User: How can an antibody grip a site that combines a helix bearing histidine and arginine with loops offering mostly backbone and small side chains? The target is an ester cyclase from Bacteroidota.

Target sequence: MIQFITGFHRAFSNISVQIHEVIGEANKVSLRKTITATHTGAFMGKAPTGKKVEMNVIEIDVLKDGRITDHWSRNDFMQVVQTL

Starting antibody Fv: VH: EVQLQQSGPELVQPGASVKISCKTSGYNFTESYMHWVKQSHGKSLEWIGGIFVTTDKTSYKQSFKDKATLTVDKSSSTAYMELNSLTSEDSAVYYCATNNLDYWGQGTLVTVSA VL: DILLTQSPAILSVSPGERVSFSCRASQSIYDVLHWFQQRINGSPRLLIEYATELASGIPSRFSGSGSGTDFTLTINSVESEDIADYYCQQNYKDPYTFGSGTKLEIK

Structure prediction before any mutation:
């Protein structure tokens, strides 16, 4: 998770996050969010293009004592890469 | 060897325009991005904007949107910056620099005289 | 705009000393912070990219650390050729910005 986020910030700038839903049950929180950014750095062999991209994310976080102990997510990043 | 060779110094009168060139070699210019940076005497570096050579898209710092125009000529691997309506506040050294700011031109001194 | 605050404005040290340069960002920029050296009459030269990664051809006496908002450039044994101005720069969010610089003087 941290490594993916770090790599994203190196190739994409002007990152904005919009949270659409927050759903909680017991010690779990689920988020549906959209991340928008600009392709400003080299990524997977693609030179920077300046194109704006949008990635949709659904994640589940497990909480213990106010800390995230587990994280699971799915996103459409592979489709985003195809637009570059 | 990556090289960025900028055009020579300019001495101009207020209200004039200048066009600075940045000729590149030693890397794939057509799949790149070029930054332009201003450095006034005794001051820090200020990002002006940049151009994505791959798509011709430009981005400018708001204060330079009406001052600078960035273009490229892919056939000569050369980037250009035109500064218009010059005032004494535009007197500075101007640099071009590659994607990751890892290669810089030698700088172009622009002096706007009264 | 993301403000990069460098401190101190001037560092004066003897050859062989360890010196550290501070850069603080006004908001988190993760690791998208770069360090540059500029000698008198020279163009900026990339030293460290992405907070910690030594640029090609840069001596190992240079290192970088930090993430988020607080960043440090360190020279573990200063040499006379290190006399220069040092700048931090972010390209996490446009407009890209530079710090005001720290001047390194050698006694």
């Amino acid at each position: 998770m941290i490594q993916f986020i770090t790599g994203f910030h190196r190739a994409f700038s002007n990152i904005s996050v919009q949270i659409h839903e927050v759903i909680g049950e017991a010690n779990k929180v689920s988020l549906r969010k959209t991340i928008t950014a600009t392709h400003t750095g080299a990524f997977m062999g693609k030179a920077p293009t300046g194109k704006k991209v949008e990635m949709n994310v659904i994640e589940i976080d497990v909480l213990k004592d106010g800390r995230i102990t587990d994280h699971w997510s799915r996103n459409d990043f592979m489709q985003v890469v195809q637009t570059l | 060897e990556v090289q960025l060779q900028q055009s020579g110094p300019e001495l101009v009168q207020p209200g004039a325009s200048v066009k600075i060139s940045c000729k590149t070699s030693g890397y794939n210019f057509t799949e790149s991005y070029m930054h332009w940076v201003k450095q006034s005497h005794g001051k820090s570096l200020e990002w002006i904007g940049g151009i994505f050579v791959t798509t011709d898209k430009t981005s400018y710092k708001q204060s330079f949107k009406d001052k600078a125009t960035l273009t490229v000529d892919k056939s000569s691997s050369t980037a250009y910056m035109e500064l218009n309506s010059l005032t004494s506040e535009d007197s500075a050294v101007y640099y071009c620099a590659t994607n990751n700011l890892d290669y810089w031109g030698q700088g172009t001194l622009v002096t706007v005289s009264a | 705009d993301i403000l990069l605050t460098q401190s101190p404005a001037i560092l004066s040290v003897s050859p062989g000393e360890r010196v550290s340069f501070s850069c603080r960002a006004s908001q988190s920029i993760y690791d998208v912070l770069h360090w540059f050296q500029q000698r008198i009459n020279g163009s900026p030269r990339l030293l460290i990219e992405y907070a910690t990664e030594l640029a090609s051809g840069i001596p190992s006496r240079f290192s970088g650390s930090g993430s988020g908002t607080d960043f440090t450039l360190t020279i573990n044994s200063v040499e006379s050729e290190d006399i220069a101005d040092y700048y931090c720069q972010q390209n996490y969010k446009d407009p890209y910005t530079f710090g005001s610089g720290t001047k390194l003087e050698i006694k």

Model: It has to match charge, hydrogen bonding and shape together. All structures and binding effects here come from computation, with nothing measured. H: and L: mark the antibody's heavy and light chains, each numbered sequentially, and target residues have no prefix.

In the starting design, the light chain meets the target's helix at His9 and Arg10 and the following loop at Asn14. The heavy chain covers target Thr40 and the stretch from Ala47 to Gly50. This design is the running best until another outranks it.

User: What happens with H:E31Y and L:D94S together?

Model: The design ranks far worse. Originally H:Glu31, in CDR-H1, rests against target Ala47, while L:Asp94, in CDR-L3, hydrogen bonds to target Asn14 through both backbone and side chain. The swaps remove negative charge, adding bulk at one position and shortening the other. The variant cannot be placed reliably on the target, and neither swap can be blamed alone.

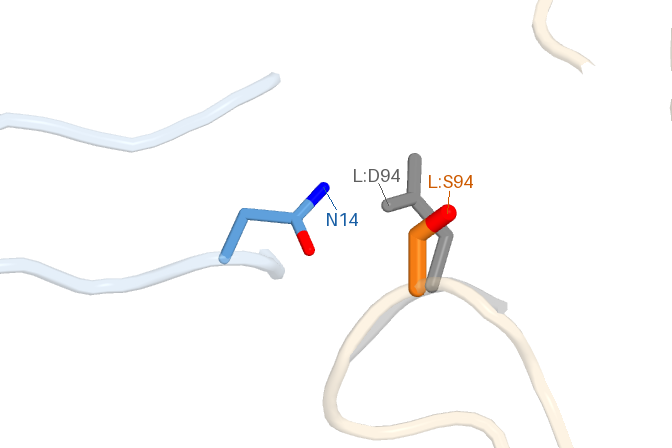
L:D94S beside target Asn14, with the old side chain gray, the new one orange and the target blue. The close-ups each come from a single predicted structure, whose polar contacts are dashed; the discussion ignores those that don't recur across predictions.

User: What about H:F52Q?

Model: Predicted binding is sharply reduced. H:Phe52, in CDR-H2, lies across target Thr40, Pro48, Thr49 and Gly50, and with glutamine no dependable complex emerges. A flat ring probably covers this patch of small residues in a way that a flexible, polar amide cannot.

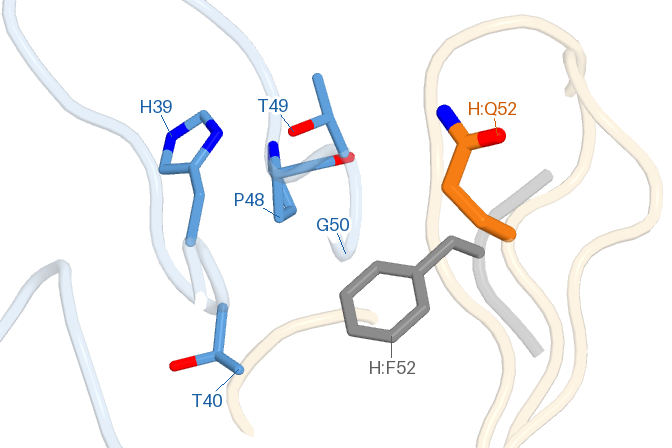
H:F52Q laid onto the earlier pose, with target Thr40, Pro48, Thr49 and Gly50.

User: And H:T54Q, in the same loop?

Model: This also ranks far worse than the start. H:Thr54 hydrogen bonds to the backbone of target Pro48, whereas the variant's binding position is uncertain. Glutamine can form hydrogen bonds too, so the trouble may be fitting a longer side chain so near the target's backbone.

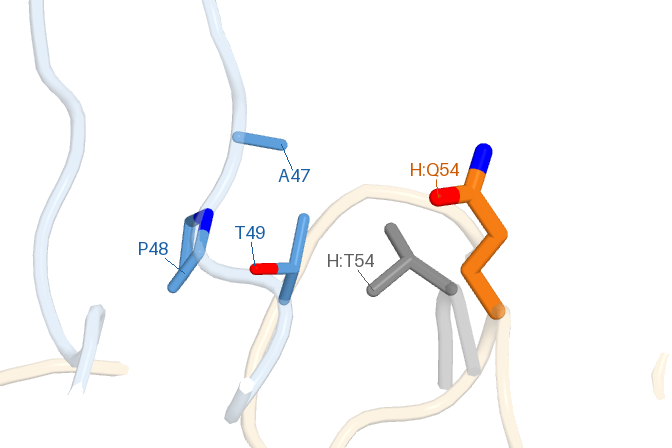
H:T54Q superimposed on the earlier pose, near target Ala47, Pro48 and Thr49.

User: How does L:D31T fare?

Model: It greatly reduces predicted binding. L:Asp31, in CDR-L1, forms a salt bridge with target Arg10. There is no trustworthy structure for the variant, but neutral threonine cannot balance the arginine's positive charge, which is a likely cause.

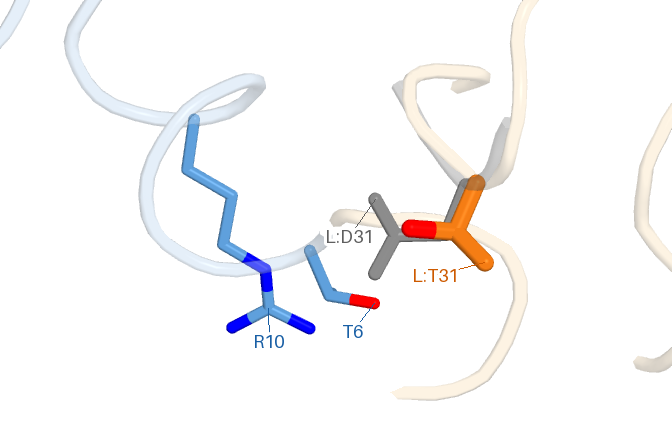
L:D31T laid onto the earlier pose, beside target Thr6 and Arg10.

User: What does L:Y50A do?

Model: The design falls far below the running best. L:Tyr50, in CDR-L2, lies against that same target Arg10, and the alanine version finds no convincing placement. An aromatic ring offers a broad surface for arginine to lean on, which a methyl group is probably too small to replace.

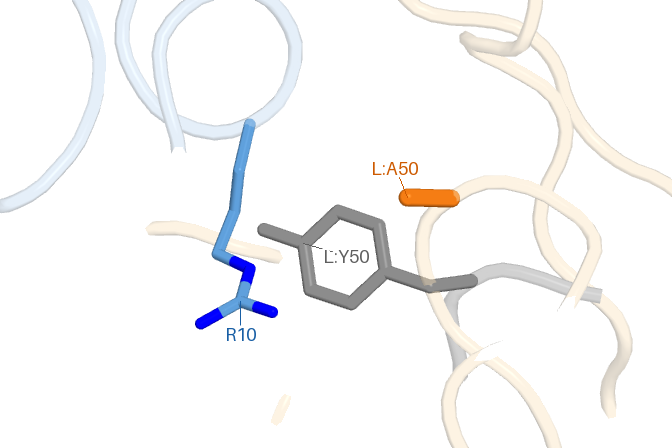
L:Y50A next to target Arg10.

User: Suppose H:T55Q, L:Y92Q and L:Y96L are combined?

Model: Predicted binding is essentially unchanged, so the start remains the running best. H:Gln55 still touches target Thr49 but loses threonine's hydrogen bond to its backbone. L:Gln92 gives up tyrosine's packing against target His9 while keeping the backbone-to-backbone bond with target Asn14. L:Tyr96 only grazes target Ser13 and Thr40, and leucine there has no lasting contact.

Nearby, H:Lys57 gains a hydrogen bond to the backbone of target Gly50, H:Thr54 loses its bond to target Pro48, and L:Asp94 trades its side-chain bond with target Asn14 for packing. Either the lost contacts matter little or the gains offset them.

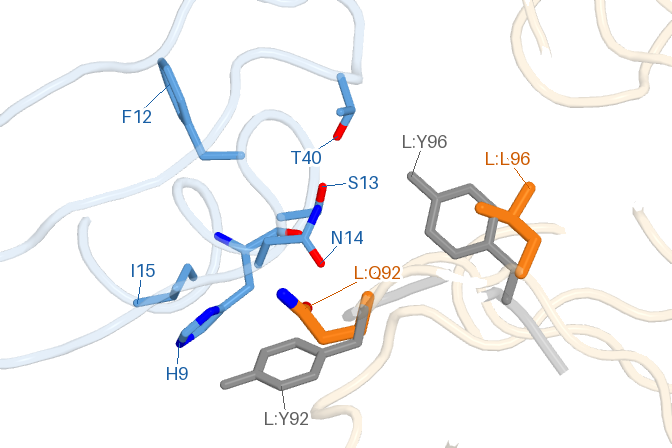
L:Y92Q and L:Y96L with target His9, Ser13, Asn14 and Thr40.

User: What about L:Y92D alone?

Model: It ranks about level with the start. Aspartate replaces the ring's packing on target His9 with a hydrogen bond and keeps the backbone link to target Asn14, although L:Asp94 loses its side-chain bond to that asparagine. The exchange appears roughly even.

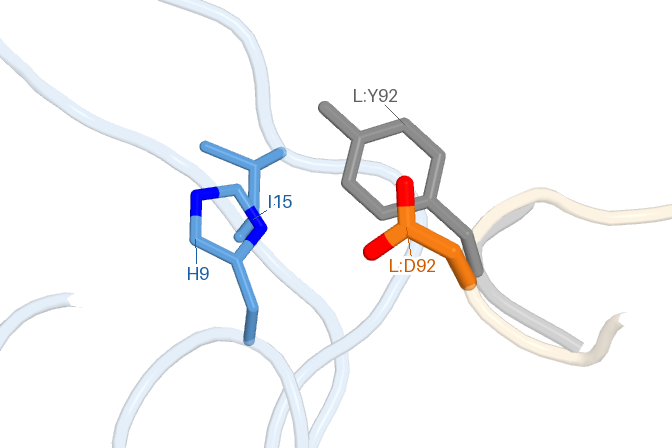
L:Y92D near target His9 and Ile15.

User: And L:Y92I?

Model: Again, predicted binding hardly moves. Isoleucine sits against target His9 as tyrosine does, the backbone bond to target Asn14 persists, and L:Asp94 again loses its side-chain bond. Such different residues may be tolerated at L:92 because the contact they share uses the main chain.

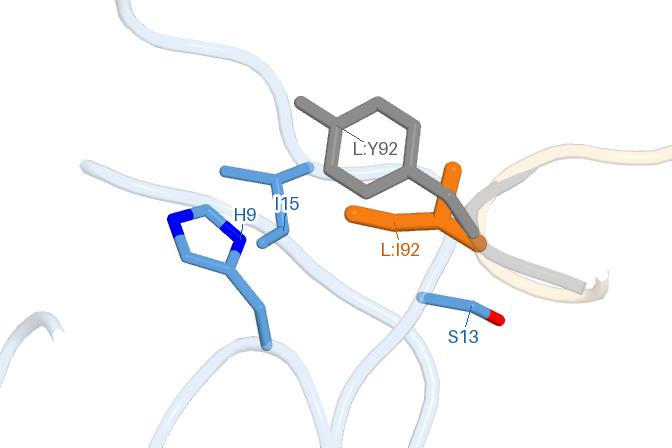
L:Y92I with target His9, Ser13 and Ile15.

User: What comes of L:Y30N, L:Y50Q and L:Y92V together?

Model: That design ranks far worse. It removes the rings of L:Tyr30 and L:Tyr92 from target His9 and that of L:Tyr50 from target Arg10, and its own contacts cannot be assigned with confidence. The earlier alanine result makes L:Tyr50 a plausible suspect, but these swaps are not separated here.

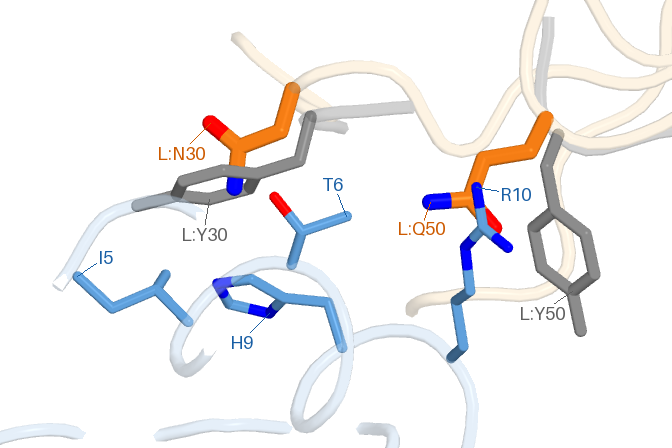
L:Y50Q and L:Y30N overlaid on the earlier pose, with target Ile5, Thr6, His9 and Arg10.

User: How does H:F52G compare?

Model: Predicted binding is reduced relative to the start. Glycine leaves no side chain to cover target Thr40 and Pro48 through Gly50, and no reliable arrangement is found. This again suggests that the ring matters, though the contacts do not explain why glycine costs less than glutamine.

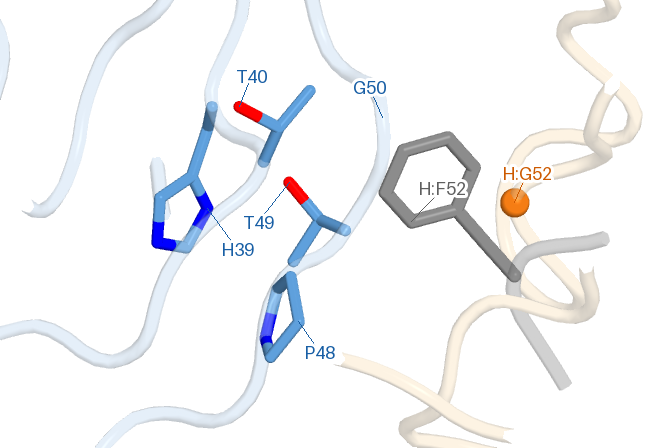
H:F52G facing target Thr40, Pro48, Thr49 and Gly50.

User: What about H:K57N with L:D94E?

Model: The pair ranks better and becomes the running best. H:Lys57 rests against target Gly50, whereas the shorter asparagine hydrogen bonds to the backbone of target Thr49. L:Glu94 retains the negative charge and its backbone bond to target Asn14, with packing in place of aspartate's side-chain bond. The backbone of L:Asn91 also gains a hydrogen bond to target Ser13. An amide suits exposed backbone, so the new bonds may explain the gain, but neither swap can take sole credit.

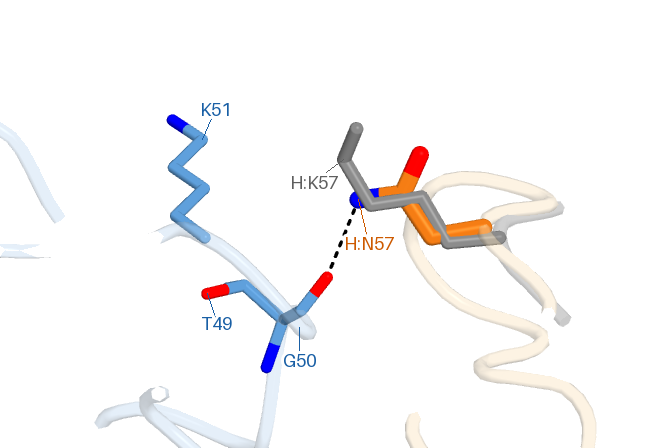
H:K57N beside target Thr49, Gly50 and Lys51.

User: On that design, what do H:F52Y, L:Y30R and L:Y92K do?

Model: Predicted binding is improved, and all three are carried forward. H:Tyr52 covers the same patch as phenylalanine, and L:Arg30 takes over tyrosine's packing against target His9. L:Tyr92 has only its backbone bond to target Asn14 in the preceding design; lysine keeps that and adds a hydrogen bond to target His9. Meanwhile H:Glu31 loses contact with target Ala47, as does L:Val32 with target His9.

Preserving the heavy-chain ring while giving the histidine a polar partner is a plausible benefit, although the individual contributions are unknown.

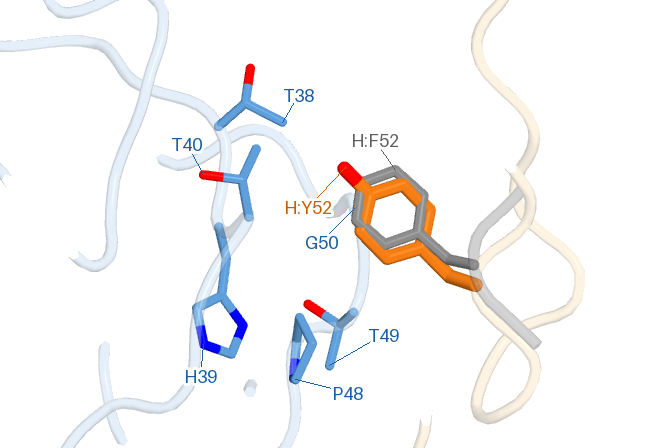
H:F52Y with target Thr40, Pro48, Thr49 and Gly50.

User: What if H:Y52D, L:Y50M and L:N91H are added?

Model: The result ranks far worse, so the running best stands. H:Tyr52 covers the patch around target Pro48, L:Tyr50 supports target Arg10, and the backbone of L:Asn91 bonds to target Ser13. After the swaps, the complex has no well-defined arrangement. Losing both rings fits the earlier setbacks, while the effect of the bulkier histidine cannot be separated.

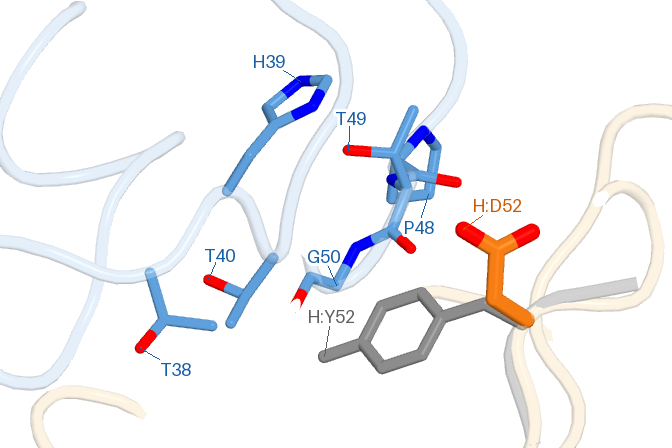
H:Y52D laid onto the earlier pose, with target Thr40, Pro48, Thr49 and Gly50.

User: How does H:Y33I turn out?

Model: It ranks better, giving a new running best. H:Tyr33, in CDR-H1, only brushes target Pro48, whereas isoleucine packs against it, and H:Glu31 regains its contact with target Ala47. This swap is made alone, so the credit is its own. A compact, branched hydrocarbon probably fits the proline ring better from this position.

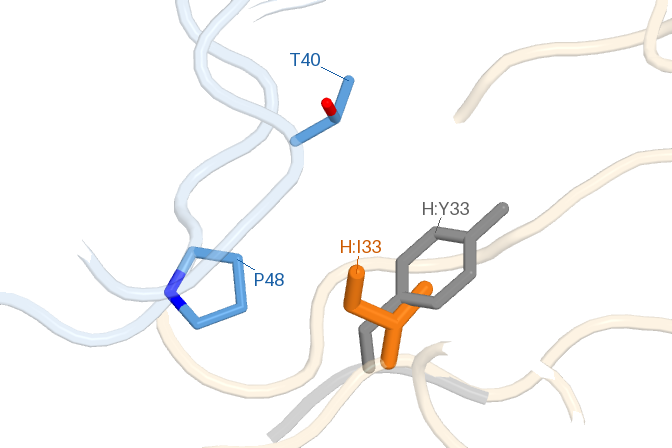
H:Y33I near target Thr40 and Pro48.

User: And H:T54V?

Model: Predicted binding is about the same, and the swap is not kept. In the running best, H:Thr54 merely skims target Ala47 and Pro48, and the similarly shaped valine does likewise. The hydroxyl seems dispensable here, consistent with size being glutamine's problem in the starting design.

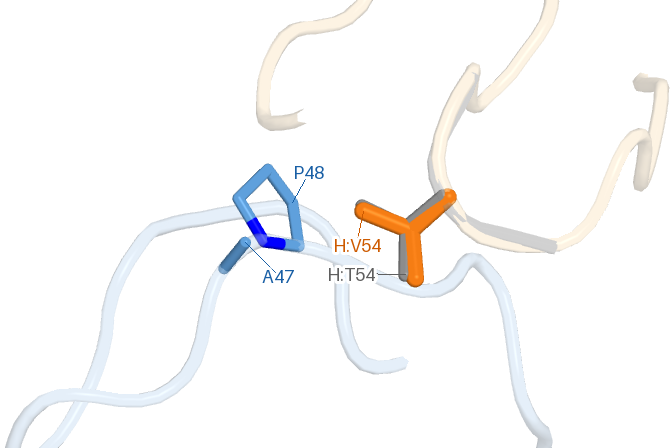
H:T54V beside target Ala47 and Pro48.

User: Which design is best overall?

Model: The one carrying H:Y33I, H:F52Y, H:K57N, L:Y30R, L:Y92K and L:D94E. It ranks far better than the start, with moderate confidence in its predicted interface.

Final sequence: VH: EVQLQQSGPELVQPGASVKISCKTSGYNFTESIMHWVKQSHGKSLEWIGGIYVTTDNTSYKQSFKDKATLTVDKSSSTAYMELNSLTSEDSAVYYCATNNLDYWGQGTLVTVSA VL: DILLTQSPAILSVSPGERVSFSCRASQSIRDVLHWFQQRINGSPRLLIEYATELASGIPSRFSGSGSGTDFTLTINSVESEDIADYYCQQNKKEPYTFGSGTKLEIK

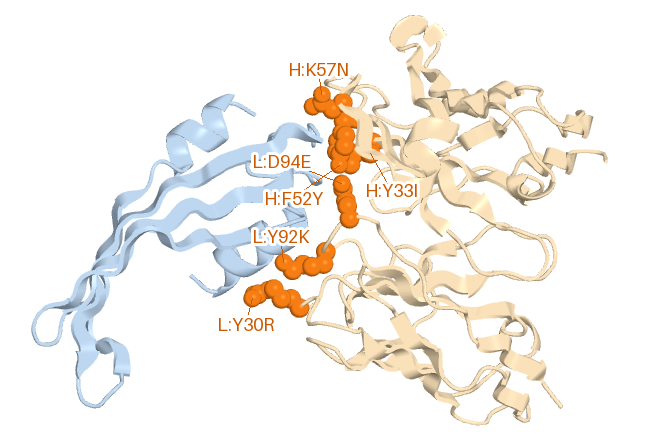
The whole final complex, with the target pale blue, the binder pale orange and side chains that differ from the start as orange spheres.

User: What does this target want from a binder?

Model: Around target Pro48, the predictions favor an aromatic ring at H:52 and a compact hydrophobic residue at H:33. Threonine or valine suits H:54, while the small polar H:Thr55 and H:Asn57 bond to the backbone of target Thr49.

At target Arg10, they favor an acid at L:31 and tyrosine at L:50. L:Glu53 also forms a salt bridge there, though its importance is untested. Target Ser13 and Asn14 are held largely by CDR-L3 backbone, and L:92 accepts varied side chains. The best design meets target His9 with L:Arg30 and L:Lys92, but these, like H:Asn57 and L:Glu94, are supported only in combination.

For predicted binding, avoid stripping the ring from H:52 or L:50, neutralizing L:31, or putting a long side chain such as glutamine at H:54.